# Side-chain edits in a minibinder against a DUF3303 domain

A lone tyrosine, following a proline in a loop, marks the binding site on this DUF3303 domain-containing protein from the TACK group. Nearby lie a proline-rich loop and a helix bearing both nonpolar and charged side chains. All structures and binding effects described here were computed; none were measured.

Target sequence: MARYLVLWRVNPAAPWPTDPSETLKLLEVMWATIDDLQKKGEIEEGGYFLDGNSGYAIVEGDGMDIFRQSNMFLPYMAGEIQEIITFEKAKEITKALLEAQIAATKK

Starting minibinder, 79 residues: SLDFYDEYSPLEKKLFLLMAKFHARAYAKENGIDIPEEEFKSPEFLEKVEKALREASKDEEKGADISYYTTRAGALAVQ

Predicted starting complex, target first:
Amino acid sequence: MARYLVLWRVNPAAPWPTDPSETLKLLEVMWATIDDLQKKGEIEEGGYFLDGNSGYAIVEGDGMDIFRQSNMFLPYMAGEIQEIITFEKAKEITKALLEAQIAATKK
Amino acid sequence: SLDFYDEYSPLEKKLFLLMAKFHARAYAKENGIDIPEEEFKSPEFLEKVEKALREASKDEEKGADISYYTTRAGALAVQ
């Protein structure tokens, strides 16, 4: 069980239709799918970057399950996945390391 | 017989159906067939694509993801 950052982006090489009404139909179903995953707690947080064609999601779970889930929109969306830790966890580890170093120098 | 299509939620089925529909038009165009916009948007075409998606989903392909099946369904729909 680990925490991941998913960075997704629109793939312009996918067979998108030229009619915006058809594009909207697919996007609405993708958005509804994301909404369901958020309701189930499988997506902790997500959003668009201000470029309008990419964004992020924060997910927690098994890395292979997250990999499969992140690829469900292929080829229309592509993504990258990075394992992450919170500021709180990183601060805790960093503080402990520095305190050990401080203790060692007082000898 | 197992049918992977029936294992998905209604929302997932709608997603895969639309993906397969867009693939079908692209595949037809690659093979010299231009599907008119009226036909592409028609319920008859969507039903044809759904039938193809069910056919593509009859045999499990180990390691295959959903894009494998939606791609196959797109090709089958325009044959």
């Amino acid at each position: 069980m680990a925490r991941y950052l998913v960075l997704w982006r629109v793939n312009p090489a996918a067979p998108w239709p030229t009619d915006p009404s058809e594009t909207l139909k697919l996007l609405e179903v993708m958005w509804a799918t994301i909404d369901d995953l958020q309701k189930k707690g499988e997506i902790e947080e997500g959003g668009y970057f201000l470029d309008g064609n990419s964004g992020y999601a924060i997910v927690e779970g098994d890395g292979m399950d997250i990999f499969r889930q992140s690829n469900m929109f292929l080829p229309y969306m592509a993504g990258e996945i990075q394992e992450i830790i919170t500021f709180e966890k990183a601060k805790e580890i960093t503080k402990a390391l520095l305190e050990a170093q401080i203790a060692a120098t007082k000898k | 017989s197992l049918d992977f299509y029936d294992e998905y939620s209604p929302l997932e089925k709608k997603l895969f159906l639309l993906m397969a529909k867009f693939h079908a038009r692209a595949y037809a165009k690659e093979n010299g067939i231009d599907i008119p916009e009226e036909e592409f948007k028609s319920p008859e075409f969507l039903e044809k694509v759904e039938k193809a998606l069910r056919e593509a989903s009859k045999d499990e392909e180990k390691g295959a993801d959903i894009s494998y099946y939606t791609t196959r369904a797109g090709a089958l729909a325009v044959q």

In the starting model, binder helix 1 supplied most of the interface. Its L11, K14, L15 and L18 lay along the target helix from K25 to T33, while its M19, F22 and H23 reached the target's Y76 and the region around P15 and P17. Binder helix 2 faced the target's acidic D19 and E22. Every edit below was made in the binder, and each variant was compared with the incumbent, the best design up to that point.

## L18W and F22P

Computed against the starting design, L18W with F22P was strongly negative for binding. Binder L18 had touched target K25, L26 and V29, and binder F22 target P17, E22, L26 and Y76. The variant could not be placed reliably, so neither replacement's contacts were known.

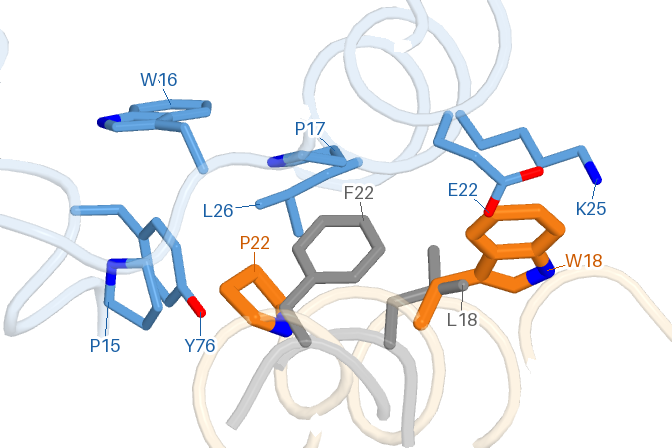
L18W and F22P laid onto the earlier pose near target P17, K25, L26 and Y76, with old side chains gray, new ones orange and target residues blue. Throughout, dashed lines are the polar contacts of just the one model drawn; the text goes by what most predictions agree on, which may be fewer bonds.

## L11Y and F22E

Under L11Y and F22E, predicted binding was much worse, with no dependable pose. Binder L11 had rested against target A32 and T33. Tyrosine may have been too bulky there, while glutamate would have brought negative charge to a largely nonpolar patch beside the target's own E22.

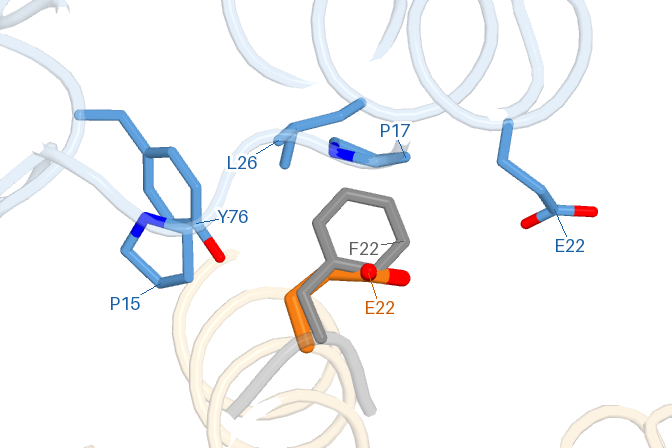
F22E near target P17, E22, L26 and Y76.

## M19S and F40L

The M19S and F40L variant was predicted to bind far less well, and its position was uncertain. Binder M19 had lain against target F73 and Y76, rings that a short serine would struggle to reach. Leucine also replaced the binder ring that had met target E22.

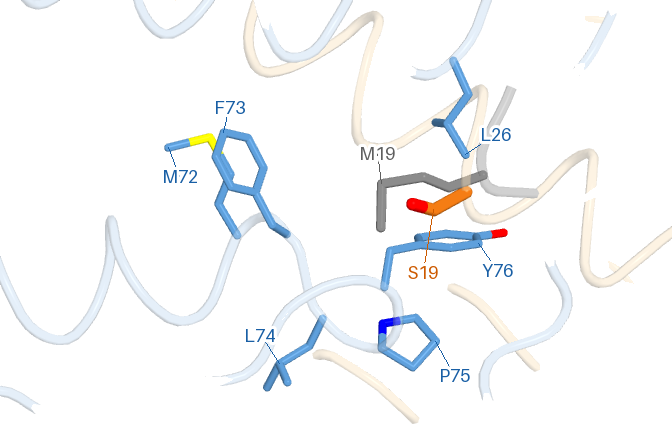
M19S near target F73 and Y76.

## L18K and F40H

Taken together, L18K and F40H appeared to disfavor binding strongly in the model, which found no settled arrangement. Lysine may have been repelled by target K25 and would have covered target L26 and V29 less well than leucine. Histidine's effect near target E22 could not be separated.

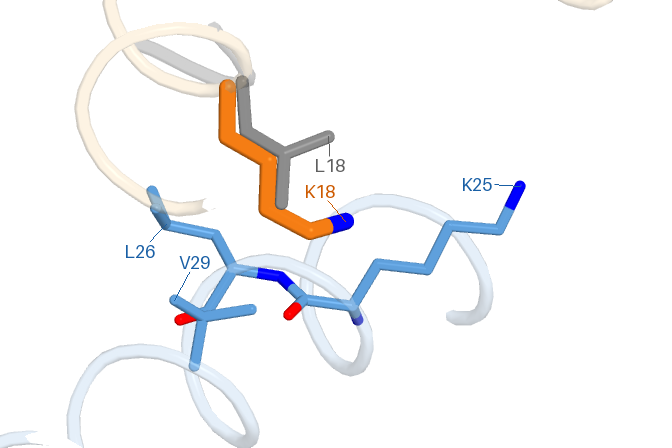
L18K laid onto the earlier pose beside target K25, L26 and V29.

## L18W and T71Q

Computed against the incumbent, L18W with T71Q was positive for binding, and both edits were carried forward. Of leucine's partners, the tryptophan retained only target K25, whose long side chain can lie along an indole ring. Binder position 71, in helix 4, made no lasting contact before or after.

Elsewhere, binder L11 gained target D36 and binder L15 gained target M30, while binder F22 lost target Y76. The salt bridge to target E22 passed from binder K21 to binder R25, and K21 no longer sat near the like-charged target K25. The gain may have reflected this broader adjustment, and neither edit could be credited alone.

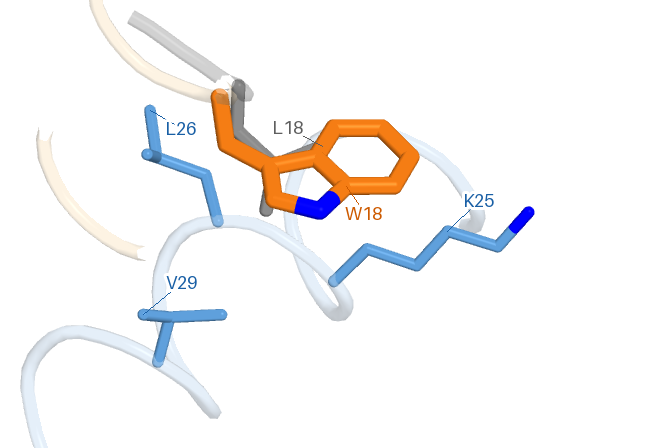
L18W beside target K25, L26 and V29.

## F22P and K62P

Under F22P and K62P, modelled binding was much worse, and no pose was trustworthy. Binder F22 had covered target P17, E22 and L26, whereas binder K62 lay in a loop with no persistent contact. Proline restricts the backbone, so either edit might have altered the binder's shape.

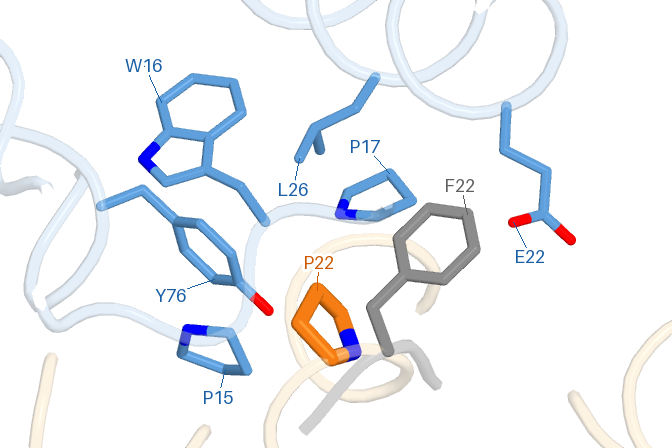
F22P laid onto the earlier pose near target P17, E22, L26 and Y76.

## F16H and F40W

The F16H and F40W variant was expected to bind far less well, although it retained a pose. Binder F16 had grazed target M72, and binder F40 target E22; neither replacement kept a stable contact. Binder L15 also lost target M30. Salt bridges gained from binder K21 and K41 to target E22 and D19, respectively, apparently did not compensate.

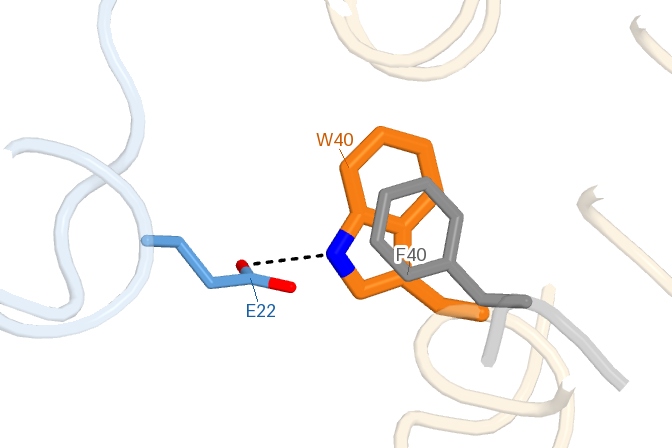
F40W near target E22.

## F22L and I66F

As a pair, F22L and I66F appeared to disfavor binding heavily, leaving the predicted placement unresolved. Leucine replaced the ring against target P17, E22 and L26, and phenylalanine enlarged a helix 4 residue that had met target N71 and M72. Both remained hydrophobic, suggesting that shape mattered too.

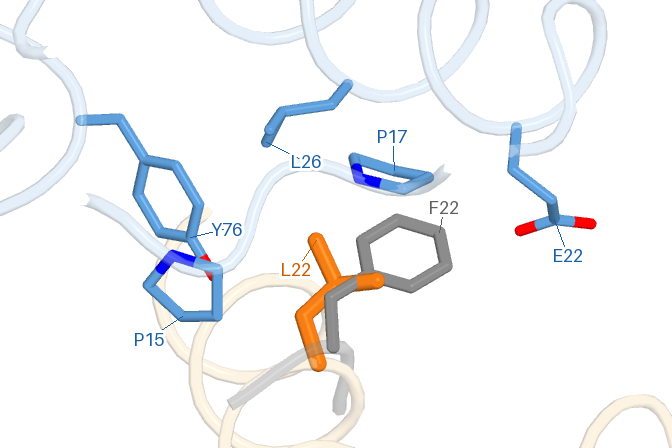
F22L near target P17, E22 and L26.

## R25Y and F40Y

Computed against the incumbent, R25Y with F40Y was strongly negative for binding and gave no credible pose. Tyrosine could not reproduce the salt bridge from binder R25 to target E22, a plausible cost. F40Y added a hydroxyl to a ring that had only brushed that glutamate.

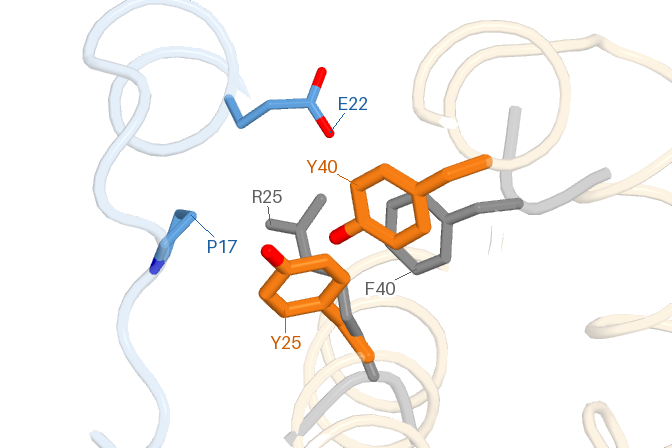
R25Y and F40Y near target P17 and E22.

## F22Y and S67V

Under F22Y and S67V, predicted binding was far worse, and the complex was poorly defined. The first edit added a hydroxyl near target P17, E22 and L26. The second replaced a small polar residue against target L74 with a branched, nonpolar one. Either might have crowded the interface.

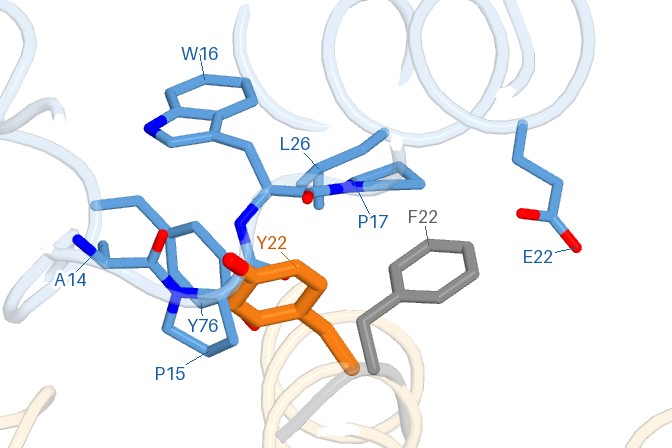
F22Y laid onto the earlier pose near target P17, E22 and L26.

## L11Y and R25E

The L11Y and R25E variant was predicted to bind much less well and could not be positioned with confidence. Binder L11 had fitted against target A32, T33 and D36. Reversing the charge at binder position 25 probably turned attraction to target E22 into repulsion, though the tyrosine may also have contributed.

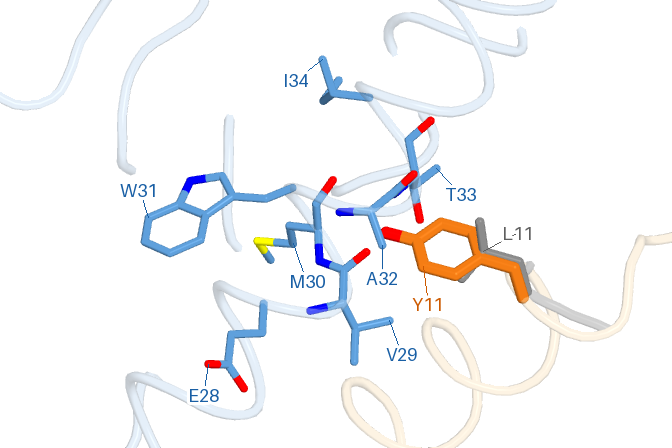
L11Y laid onto the earlier pose near target V29, A32 and T33.

## W18Y and T70W

Taken together, W18Y and T70W appeared to disfavor binding strongly, with no reliable model of the complex. Tyrosine offered target K25 a smaller ring than tryptophan had. Binder T70 had only skimmed target L74, and there may have been no room for an indole.

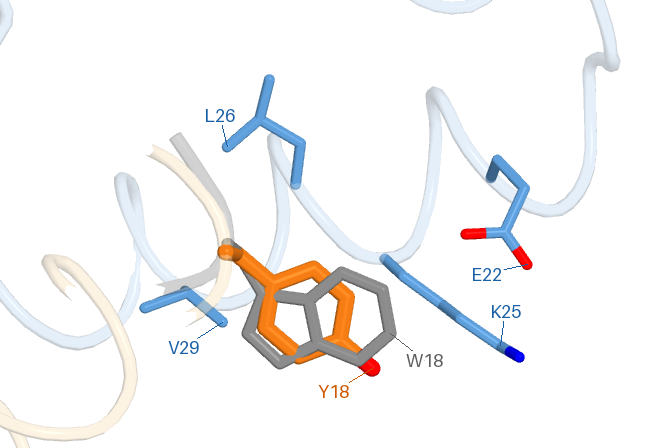
W18Y beside target E22, K25, L26 and V29.

## L11R and F22I

Computed against the incumbent, L11R with F22I was very negative for binding, and the pose was undetermined. Arginine might have paired with target D36, but it replaced a leucine that also covered target A32 and T33. Isoleucine changed the shape presented to target P17, E22 and L26.

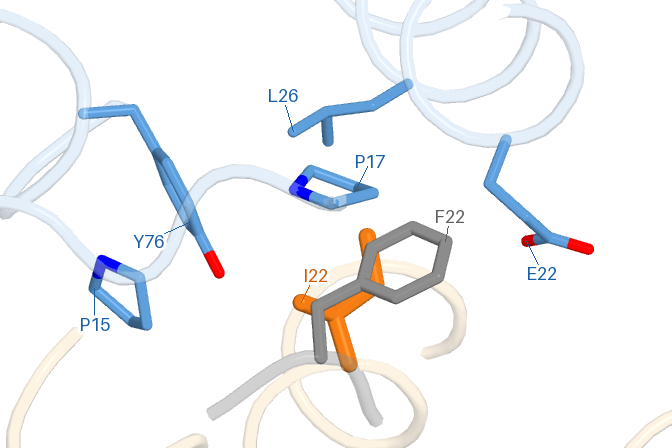
F22I near target P17, E22 and L26.

## D3N and F22P

Under D3N and F22P, predicted binding was much better, and the variant became the incumbent. Binder position 3, in a loop, had no sustained contact in either form. The proline kept target P17, gave up target E22 and L26, and reached target Y76, whose aromatic face suits a proline ring. Binder W18 took over target E22 and L26, suggesting that it used the space phenylalanine had vacated.

The salt bridge to target E22 returned from binder R25 to binder K21, while binder L11 lost target T33 and binder L15 lost target M72. Proline could not take sole credit, however. The same W18 and P22 pairing had fared badly without D3N and T71Q, and again alongside K62P, and the contacts did not explain the difference.

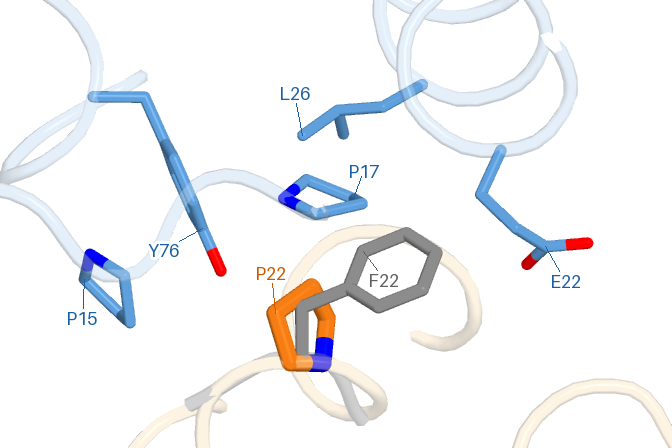
F22P near target P17, E22, L26 and Y76.

## E37R and K41E

The E37R and K41E variant was expected to bind far less well and had no secure placement. E37R removed a like charge near target D19, but K41E sacrificed the salt bridge to that aspartate and put an acid beside target E22. That cost may have outweighed any relief.

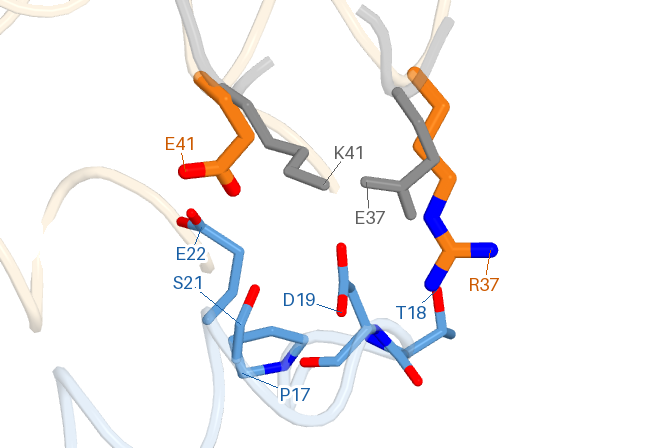
E37R and K41E laid onto the earlier pose near target D19 and E22.

## W18L and P22N

In combination, W18L and P22N appeared to disfavor binding strongly, although a pose was still predicted. Leucine touched target L26 and V29 but surrendered tryptophan's contacts with target E22 and K25. Asparagine kept target P17 but lost target Y76, and the backbone hydrogen bond between binder M19 and that tyrosine disappeared. A weaker hold on both helix and loop plausibly accounted for the decline.

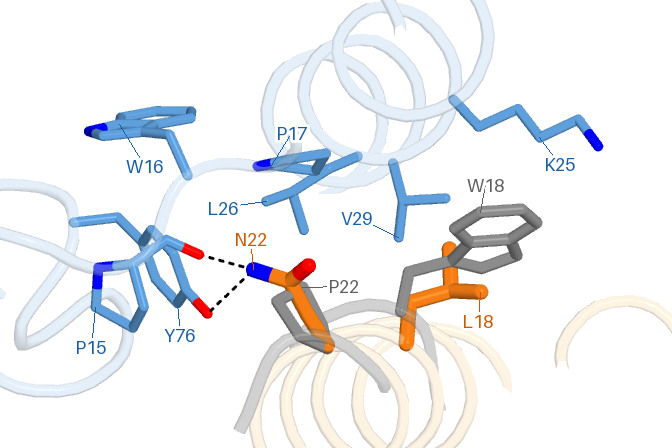
W18L and P22N near target P17, K25, L26, V29 and Y76.

## K21R and S67T

Computed against the incumbent, K21R with S67T was strongly negative for binding, with no convincing pose. Binder K21 had formed a salt bridge with target E22, and binder S67 had lain against target L74, hydrogen-bonding to its backbone. Both edits preserved the necessary chemistry, so the contacts offered no clear explanation, though added bulk was a possibility.

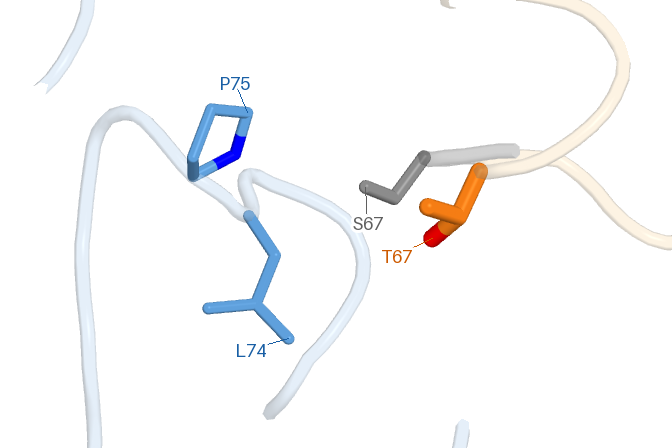
S67T laid onto the earlier pose beside target L74 and P75.

## L11Y and K41Y

Under L11Y and K41Y, modelled binding was much worse, and the binder's location was unclear. Binder L11 had contacted target A32 and D36, while K41Y removed the charge that paired with target D19. Tyrosine at binder position 11 had again accompanied a large loss, though never as the only edit.

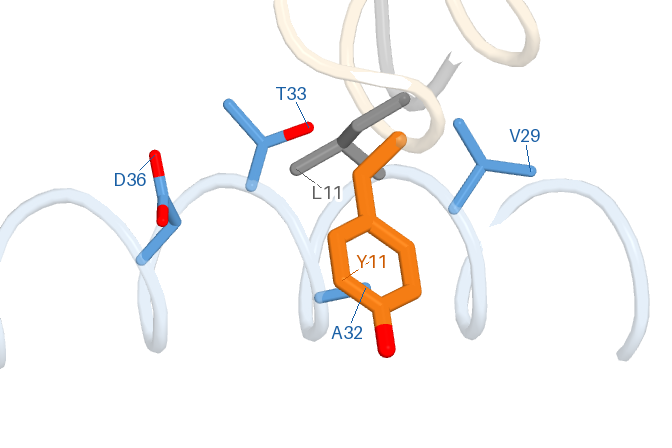
L11Y near target A32, T33 and D36.

## W18L and K41N

The W18L and K41N variant was predicted to bind far less well, without a well-defined pose. Leucine offered less surface than the tryptophan that had spanned target E22, K25 and L26. The short, neutral asparagine could not replace the salt bridge from binder K41 to target D19.

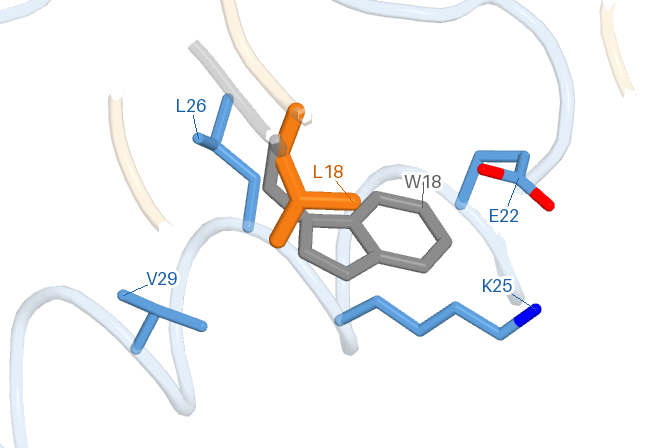
W18L beside target E22, K25, L26 and V29.

## The best design and the preferences of the site

The best design carried D3N, L18W, F22P and T71Q. It was predicted to bind far better than the start, with a confidently modelled interface.

Final sequence: SLNFYDEYSPLEKKLFLWMAKPHARAYAKENGIDIPEEEFKSPEFLEKVEKALREASKDEEKGADISYYTQRAGALAVQ

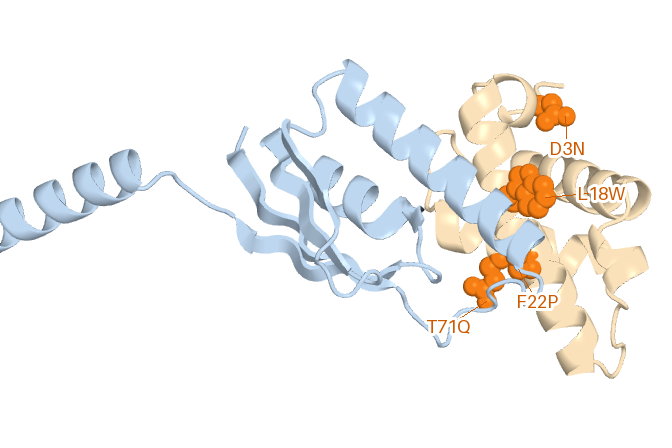
The final complex, with the target pale blue, the binder pale orange and side chains that differ from the start as orange spheres.

Because edits came in pairs, the preferences at single positions remained inferences. The predictions favored a large aromatic at binder position 18, covering target E22, K25 and L26, together with a compact proline at position 22 against target P17 and Y76. This pairing prevailed only with D3N and T71Q present. Around it, the best model retained aliphatic side chains: binder L11 against target A32 and D36, binder L15 against target V29 and F73, and binder M19 against target F73 and Y76. Binder K14 and H23 extended this surface to target V29 and to target P15 and P75, respectively.

At the edges, the predictions favored lysines at binder positions 21 and 41, paired with target E22 and D19, and phenylalanine at position 40. In helix 4, they favored isoleucine at 66 against target M72 and a small hydrogen-bonding serine at 67 beside target L74. They argued against acids facing target D19 or E22 in place of basic or nonpolar residues, against bulkier side chains at binder positions 11, 66, 67 and 70, and against shrinking the binder's W18 or M19.